A nanobody against a lasso peptide chaperone

The surface this nanobody covered was a helical face of the target, together with a stretch of loop near the target's N-terminus. It offered a mix of acidic side chains, glutamines and hydrophobic patches. The target was a PqqD family chaperone of lasso peptide biosynthesis from Bacillales, or possibly one domain of it.

Target sequence: MSTNQSLLPARPIQRETGNIASDMNGEKVLLNVNKGKYFNLGEIGGVIWELLEQPMSIRSIVDQLLSIYAVERATCEQQLLAFLDQLLDEGLIFMHDEVRD

Starting nanobody: QVKLQQSGGGLVQPGGSLRLSCAASESIISKGNLGWYRQAPGNQRELVATILIGGRLYYADSVKGRFTISRDNAKNTVYLQMNNLEPGDTAVYYCNLFNGYGISEVDEYWGQGTQVTVSS

In silico complex, binder last:
Amino acid sequence: MSTNQSLLPARPIQRETGNIASDMNGEKVLLNVNKGKYFNLGEIGGVIWELLEQPMSIRSIVDQLLSIYAVERATCEQQLLAFLDQLLDEGLIFMHDEVRD
Amino acid sequence: QVKLQQSGGGLVQPGGSLRLSCAASESIISKGNLGWYRQAPGNQRELVATILIGGRLYYADSVKGRFTISRDNAKNTVYLQMNNLEPGDTAVYYCNLFNGYGISEVDEYWGQGTQVTVSS
Repeated sequence: MSTNQSLLPARPIQRETGNIASDMNGEKVLLNVNKGKYFNLGEIGGVIWELLEQPMSIRSIVDQLLSIYAVERATCEQQLLAFLDQLLDEGLIFMHDEVRD
Repeated sequence: QVKLQQSGGGLVQPGGSLRLSCAASESIISKGNLGWYRQAPGNQRELVATILIGGRLYYADSVKGRFTISRDNAKNTVYLQMNNLEPGDTAVYYCNLFNGYGISEVDEYWGQGTQVTVSS
């Protein structure tokens, strides 16, 4: 059991199944059916959620966001990492295991 | 108001080591996203390392394997251990505490910066 995992720029991330997504005035809201919990991802979180339909690295997500939003790379990385950390804690996304041991 | 006080910078030869410290004025280190950034003259600020609220770690590729971020909750201090330093690591280093989740920046605090210079 790993209680501490690194978020590596190249490690693919993907959204979990079992969530019902709705668009509400440009913001994405998820219902996790099994937990009975709502998550408001906001506008930018909604964009990220759509990108995560397929496996994507953190680096690729950052590049996509910078192509859409006028923001400093370091700021984008900081906010993305914090957002992904929350989604990982809630079980809404997962990291692919690139190396088996 | 939370204040972040930095220490531990200086001049070092290539291959050397330094440990940067960043002490918070309140017991908040365990409840925020902790990061180290650096900025060299003429460059954009670079995110170097972070400990996220969930405990997950991030390192930029340029420092992976050489730098280690850590925290001591009892001392309200975050550290950056920098080993095998290279001239390209020369920059002003900033610590940061960010208590938000990408949608809203409620609280963000920066240290004053400390110069790290790597020269032969």

Every structure and outcome here came from computer prediction, and none was measured at the bench. Residues are numbered sequentially along each chain, without an antibody numbering scheme.

At the start, the binder's CDR2 lay across target L7, P9, L81 and D85 and reached L88 and D89. CDR3 met target A82 and Q86, while the framework touched target A74, E77, Q78 and R59. A script chose substitutions in the binder, and each variant was compared with the parent sequence, meaning the best design up to that point.

1. G55L put a leucine into CDR2, where the glycine had only grazed target D85. Predicted affinity decreased sharply. The variant could not be placed reliably on the target. So slight a contact does not explain the loss, but the loop may need glycine's small size or backbone freedom here.

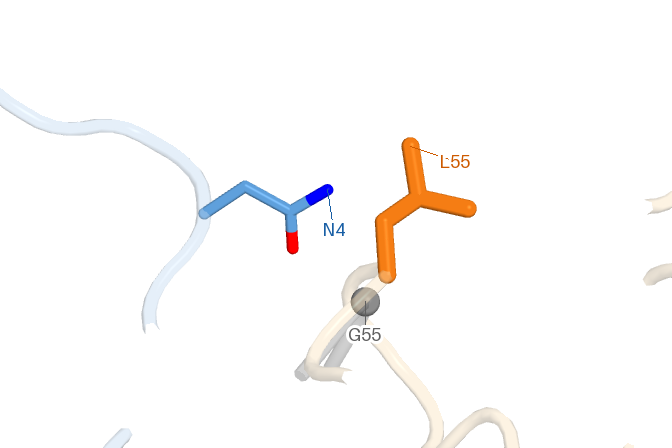
G55L near target N4, with the variant laid onto the parent's pose; in close-ups the old side chain is gray, the new one orange and the target's residues blue. Each close-up shows one of several predicted models, with close polar atoms joined by dashes; the description keeps to bonds found in a majority of the models.

2. N33T changed a CDR1 asparagine that lightly brushed target A82. This variant badly underperformed in silico. No convincing complex emerged, and the contacts leave the cause open. Threonine branches close to the backbone and might have disturbed the neighboring loops.

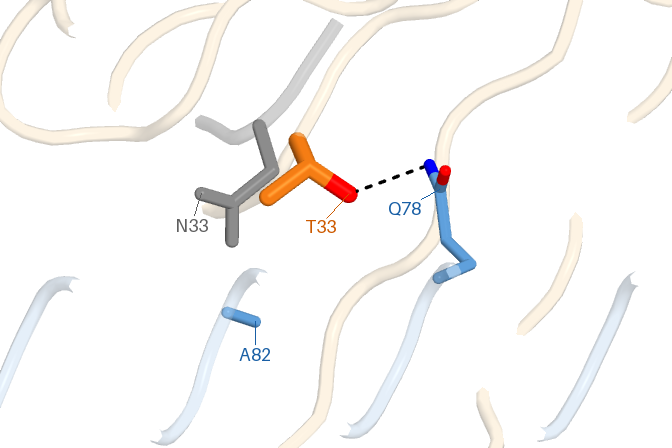
N33T with target Q78 and A82.

3. G54S added a small polar side chain in CDR2, where the backbone already hydrogen-bonded to target D85. Predicted binding was stronger. The serine kept that bond and added its own to D85, and binder F98 picked up target Q79. A short hydroxyl donor suits a nearby carboxylate, which probably accounts for the gain. G54S entered the parent sequence.

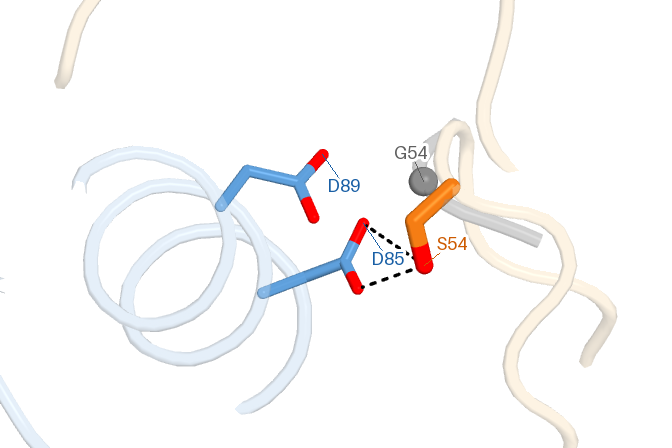
G54S with target D85 and D89.

4. R56S shortened a CDR2 arginine that rested against target L7 and L88 and formed salt bridges with D85 and D89. The result was expected to be a much weaker binder. Serine scarcely reached D85, and the pose shifted. Binder L47 gained contact with target Q78, but binder L52 and L57 let go of target L7, and binder D61 lost its salt bridge to target R59. Arginine seems to have anchored the loop, with its stem against the leucines and its charged tip at the aspartates.

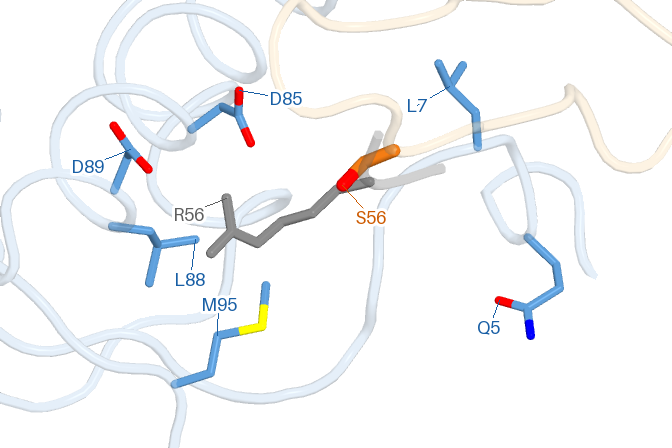
R56S with target Q5, L7, D85, L88 and D89.

5. G100Q altered a CDR3 glycine whose backbone hydrogen-bonded to target Q86. Predicted affinity increased. Glutamine lay against target Q79 and A82 and bonded to the backbone of Q79. Binder G102 took over the bond to Q86, and binder V106 met Q79 as F98 left it. The longer polar side chain probably helped seat CDR3 along the helix, and G100Q was carried forward.

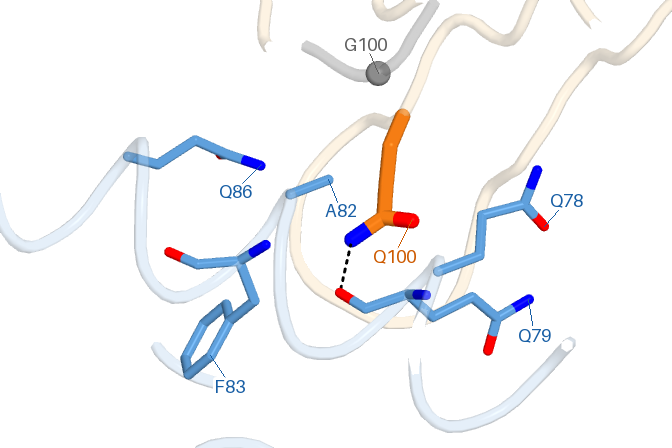
G100Q with target Q78, Q79, A82, F83 and Q86.

6. S54E, Y58W and I103V came together. In CDR2, S54 had bonded to target D85 and Y58 had covered P9 and L81, while I103 in CDR3 had nestled among target I44, I48, Q79 and F83. The combination underperformed in silico. The binder adopted a different pose, with E54 just reaching target S22, W58 against target I20 and V33, and V103 making no lasting contact. Repulsion between the glutamate and D85 is a plausible cause, though this variant did not isolate it.

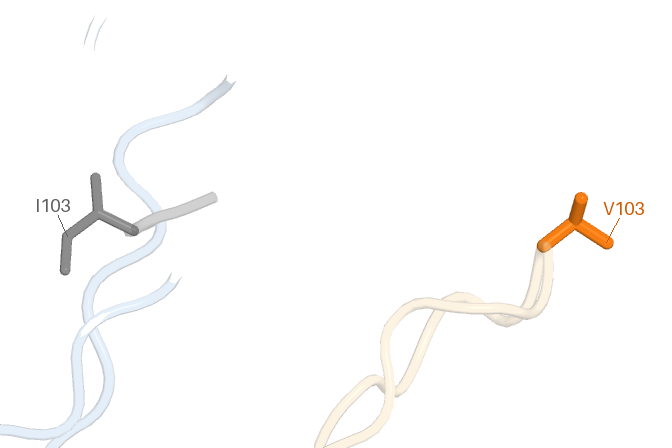
I103V with the parent laid onto the new pose, where no target residue is close enough to be drawn.

7. L52V, Y58I and G102I introduced branched side chains. L52 in CDR2 had touched target L7, L81, A82 and D85, Y58 had touched P9 and L81, and the G102 backbone had bonded to Q86. Predicted binding was far weaker, and no dependable pose was found. A shorter side chain at 52 and the loss of the ring at 58 may have loosened the hydrophobic contact, but the change in CDR3 could also have contributed.

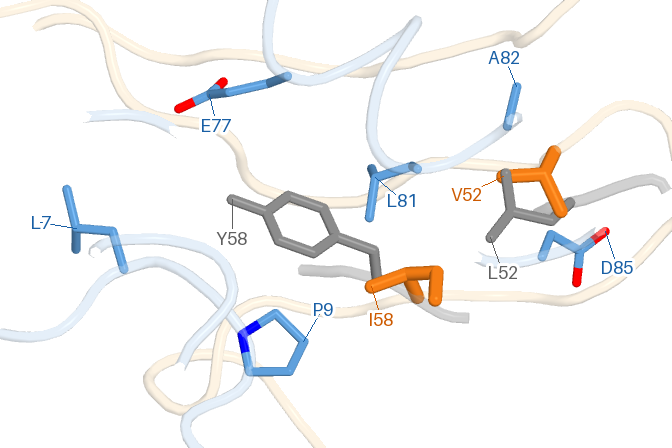
L52V and Y58I with target L7, P9, L81, A82 and D85.

8. I103L swapped isomers at the CDR3 position facing target I44, I48, Q79 and F83. Predicted affinity was essentially unchanged. Leucine kept all of those neighbors except I48, so this largely hydrophobic patch appeared to accept either shape. The parent sequence retained isoleucine.

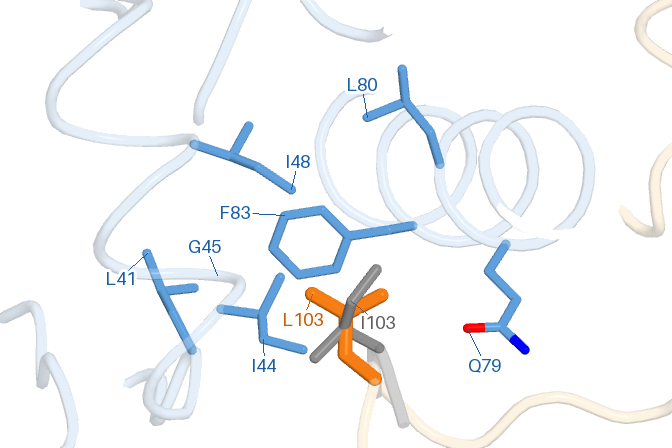
I103L with target I44, I48, Q79 and F83.

9. T50G, S54R and G102K changed a CDR2 threonine at the edge of target L81, the serine bonded to D85, and the glycine bonded to Q86. Together they were expected to reduce affinity greatly. The binder had no well-defined placement. Although positive charges might seem to suit this acidic region, long side chains may not have fitted, and glycine at 50 may have slackened the strand leading into CDR2.

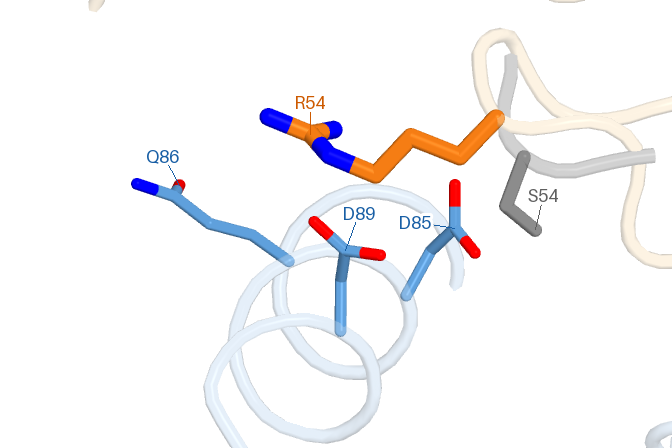
S54R with target D85, Q86 and D89.

10. R56H, G102Y and V106T replaced the arginine paired with target D85 and D89, the glycine bonded to Q86, and a CDR3 valine resting on Q79. Predicted affinity fell steeply. Histidine touched target Q5, L7 and L88 and hydrogen-bonded to Q5 and D85, but the salt bridges were gone. Tyrosine kept the backbone bond and lay against target F83 and Q86, while threonine drifted from Q79. As with R56S, the missing charge is a likely culprit, although the other substitutions cannot be excluded.

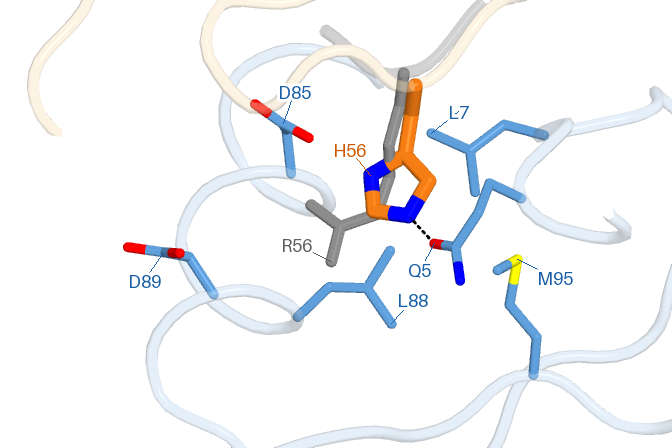
R56H with target Q5, L7, D85, L88 and D89.

11. Y101P changed a CDR3 tyrosine that had no persistent target contact in the parent sequence. The variant performed about equally in silico. Proline also stayed clear of the target, and binder Q100 lost its contacts with target Q79 and A82. Those particular contacts therefore seemed dispensable, at least with proline next door. The substitution was not kept.

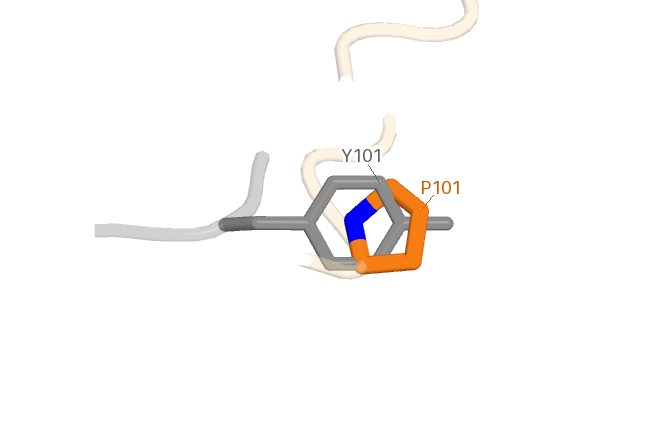
Y101P with the parent laid onto the new pose, and no target residue near enough to be drawn.

12. N33S, L57V and Y58G trimmed three side chains. N33 had skimmed target A82 and D85, L57 in CDR2 had paired backbone to backbone with target L7, and Y58 had covered P9 and L81. This was expected to be a far weaker binder. Only glancing contacts remained: S33 with target Q78 and A82, V57 with L8, and G58 with L7 and L8. Binder F98 regained target Q79, but Q100 lost it, and G102 lost its bond to Q86. Losing both the ring and the backbone pairing plausibly unseated CDR2, though no single substitution could be blamed.

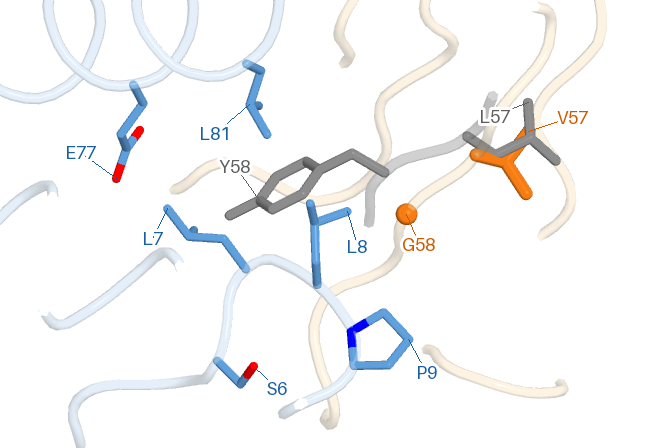
L57V and Y58G with target L7, L8, P9 and L81.

13. I53K placed a positive charge in CDR2, where isoleucine had made only marginal contact with target D85. Predicted binding stayed about the same. Lysine was just as peripheral and formed no salt bridge, while binder G102 lost its bond to target Q86. Merely putting a charge near an aspartate evidently added little, and the parent sequence stood.

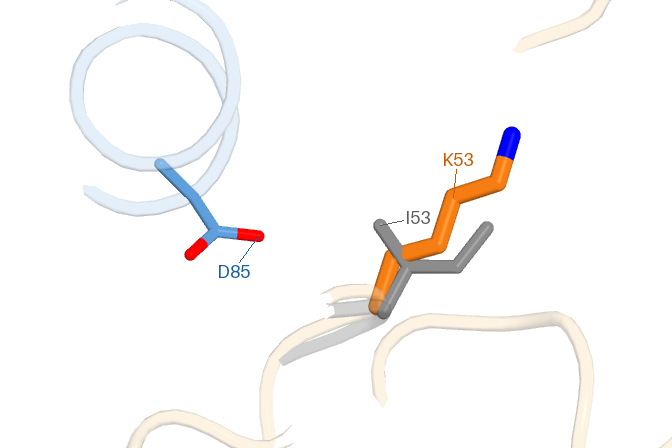
I53K with target D85.

14. L52H, F98N and Q100I changed the leucine against target L7, L81, A82 and D85, the phenylalanine against Q78 and A82, and the glutamine engaging Q79 and A82. The variant underperformed by a wide margin in silico and yielded no trustworthy complex. Making hydrophobic contact residues polar in both CDR2 and CDR3 may have been costly, but their effects could not be separated from that of Q100I.

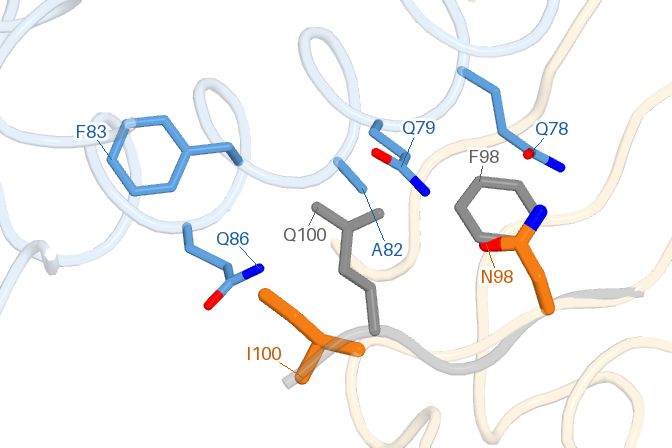
Q100I and F98N with target Q78, Q79, A82, F83 and Q86, the variant laid onto the parent's pose.

15. Y58K exchanged the tyrosine over target P9 and L81 for lysine. Predicted affinity decreased drastically, and the binder's position became uncertain. Here the change at 58 stood alone. A flexible, charged chain was probably a poor replacement for a flat ring against proline and leucine.

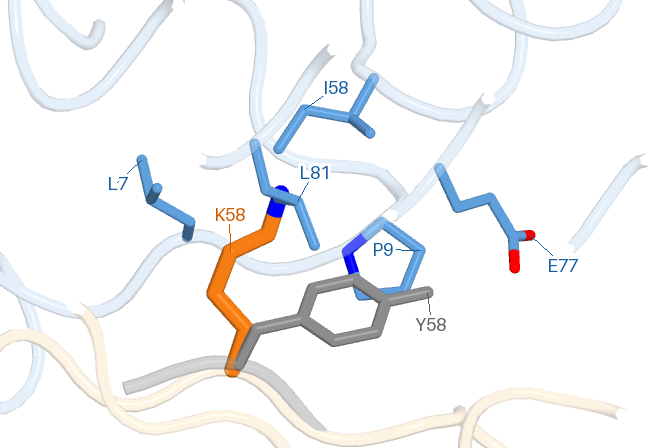
Y58K with target L7, P9, E77 and L81, the variant laid onto the parent's pose.

16. L57I altered the residue whose backbone paired with target L7. It was expected to leave affinity much as it was. Isoleucine kept the pairing and extended it to target Q5. Because this contact ran through the main chain, a similar side chain could presumably serve as well. Leucine stayed in the parent sequence.

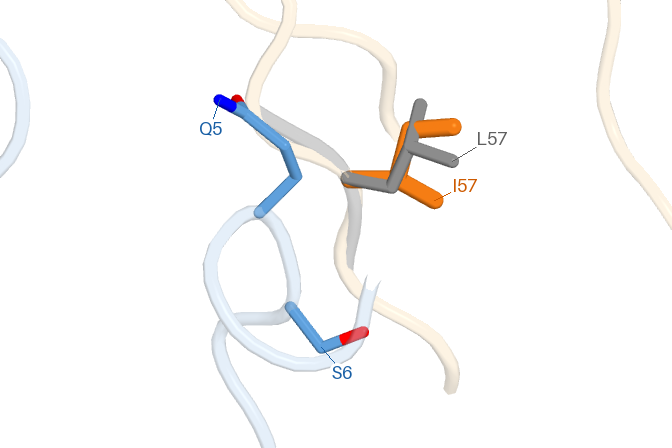
L57I with target Q5 and S6.

17. Y58W, this time alone, enlarged the ring that covered target P9 and L81. Predicted binding was comparable to that of the parent sequence. Tryptophan kept both contacts and also reached target L7 and L8. The site seemed to welcome an aromatic face without rewarding extra area, and Y58W alone could not account for the loss in variant 6. It was not adopted.

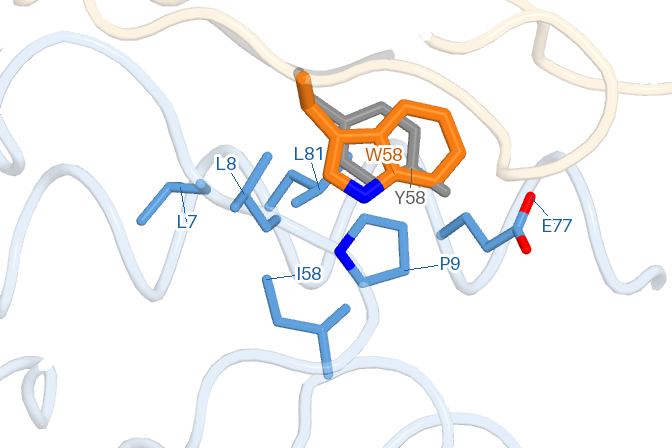
Y58W with target L7, L8, P9 and L81.

18. L57M, Y58N and Y59F rewrote a stretch of CDR2 in which L57 paired with target L7, Y58 covered P9 and L81, and Y59 lightly met P9. Much weaker binding was predicted, with no credible pose. Removal of the ring at 58 is the leading suspect, given Y58K, although the flanking substitutions were never tested alone.

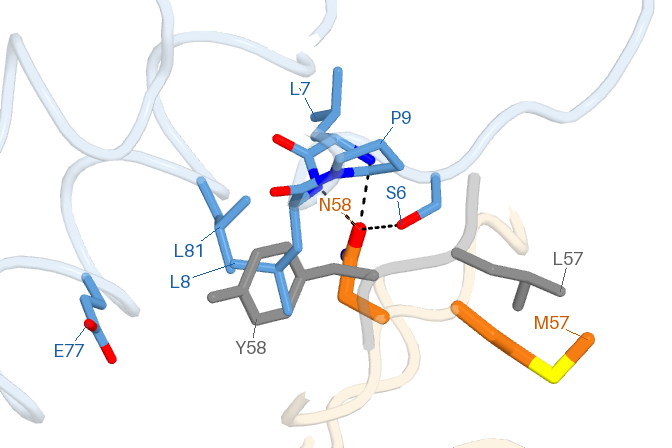
Y58N and L57M with target L7, L8, P9 and L81.

19. F98L, G102S and I103L all fell in CDR3. F98 had touched target Q78 and A82, G102 had bonded to Q86, and I103 had sat among I44, I48, Q79 and F83. This variant outperformed the parent sequence in silico. L98 kept Q78, L103 kept I44, Q79 and F83, S102 made no consistent contact, and binder V106 left Q79. These thinner contacts do not explain the gain. Since I103L alone had been neutral, the benefit probably came from the other substitutions or from the combination, and all three were kept.

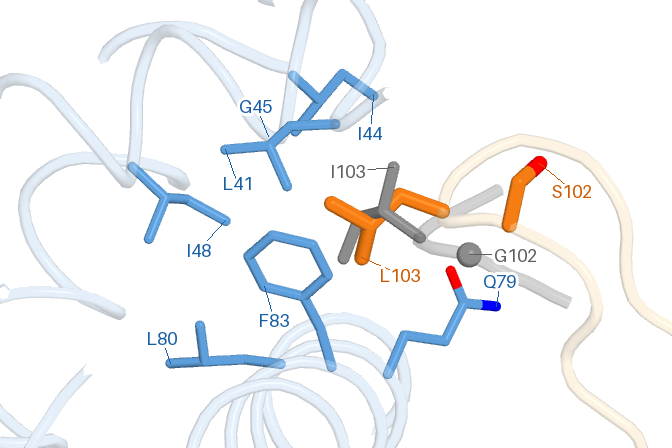
I103L and G102S with target I44, I48, Q79 and F83.

Variant 19 was the best design overall, carrying G54S, F98L, G100Q, G102S and I103L. Its predicted binding was far stronger than that of the starting nanobody, and its interface was modelled with confidence.

Final nanobody: QVKLQQSGGGLVQPGGSLRLSCAASESIISKGNLGWYRQAPGNQRELVATILISGRLYYADSVKGRFTISRDNAKNTVYLQMNNLEPGDTAVYYCNLLNQYSLSEVDEYWGQGTQVTVSS

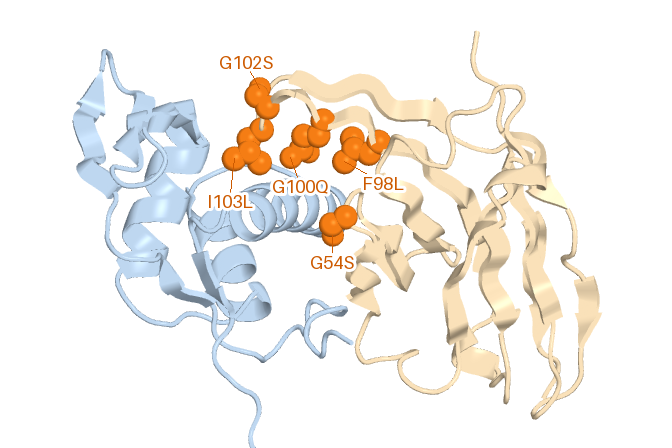
The whole final complex, with the target pale blue, the binder pale orange, and side chains that differ from the start shown as orange spheres.

So what did this target want from a binder? Above all, the predictions favored a well-fitted CDR2. That meant arginine at 56 to span target L7 and L88 and pair with D85 and D89, a small hydrogen-bond donor at 54 for D85, and tyrosine or tryptophan at 58 over P9 and L81. Leucine or isoleucine at 57 preserved the backbone pairing with the target's N-terminal loop. Leucine at 52 supplied hydrophobic contact with target L7 and L81, though it was never varied alone.

In CDR3, the predictions favored glutamine over glycine at 100, beside target Q79 and A82, and either leucine or isoleucine at 103, against target I44 and F83. Leucine at 98 and serine at 102 were supported only as part of a group. Around these loops, binder Y37, L47 and T50 met target Q78, and binder R45 and D61 formed salt bridges with target E72 and R59, respectively.

The predictions argued against giving up the arginine at 56 or the ring at 58 and, less cleanly, against long charged side chains at 54. Binder positions 53 and 101 tolerated the changes tried, but leucine at 55 and threonine at 33 were strongly disfavored, even though the original residues hardly met the target.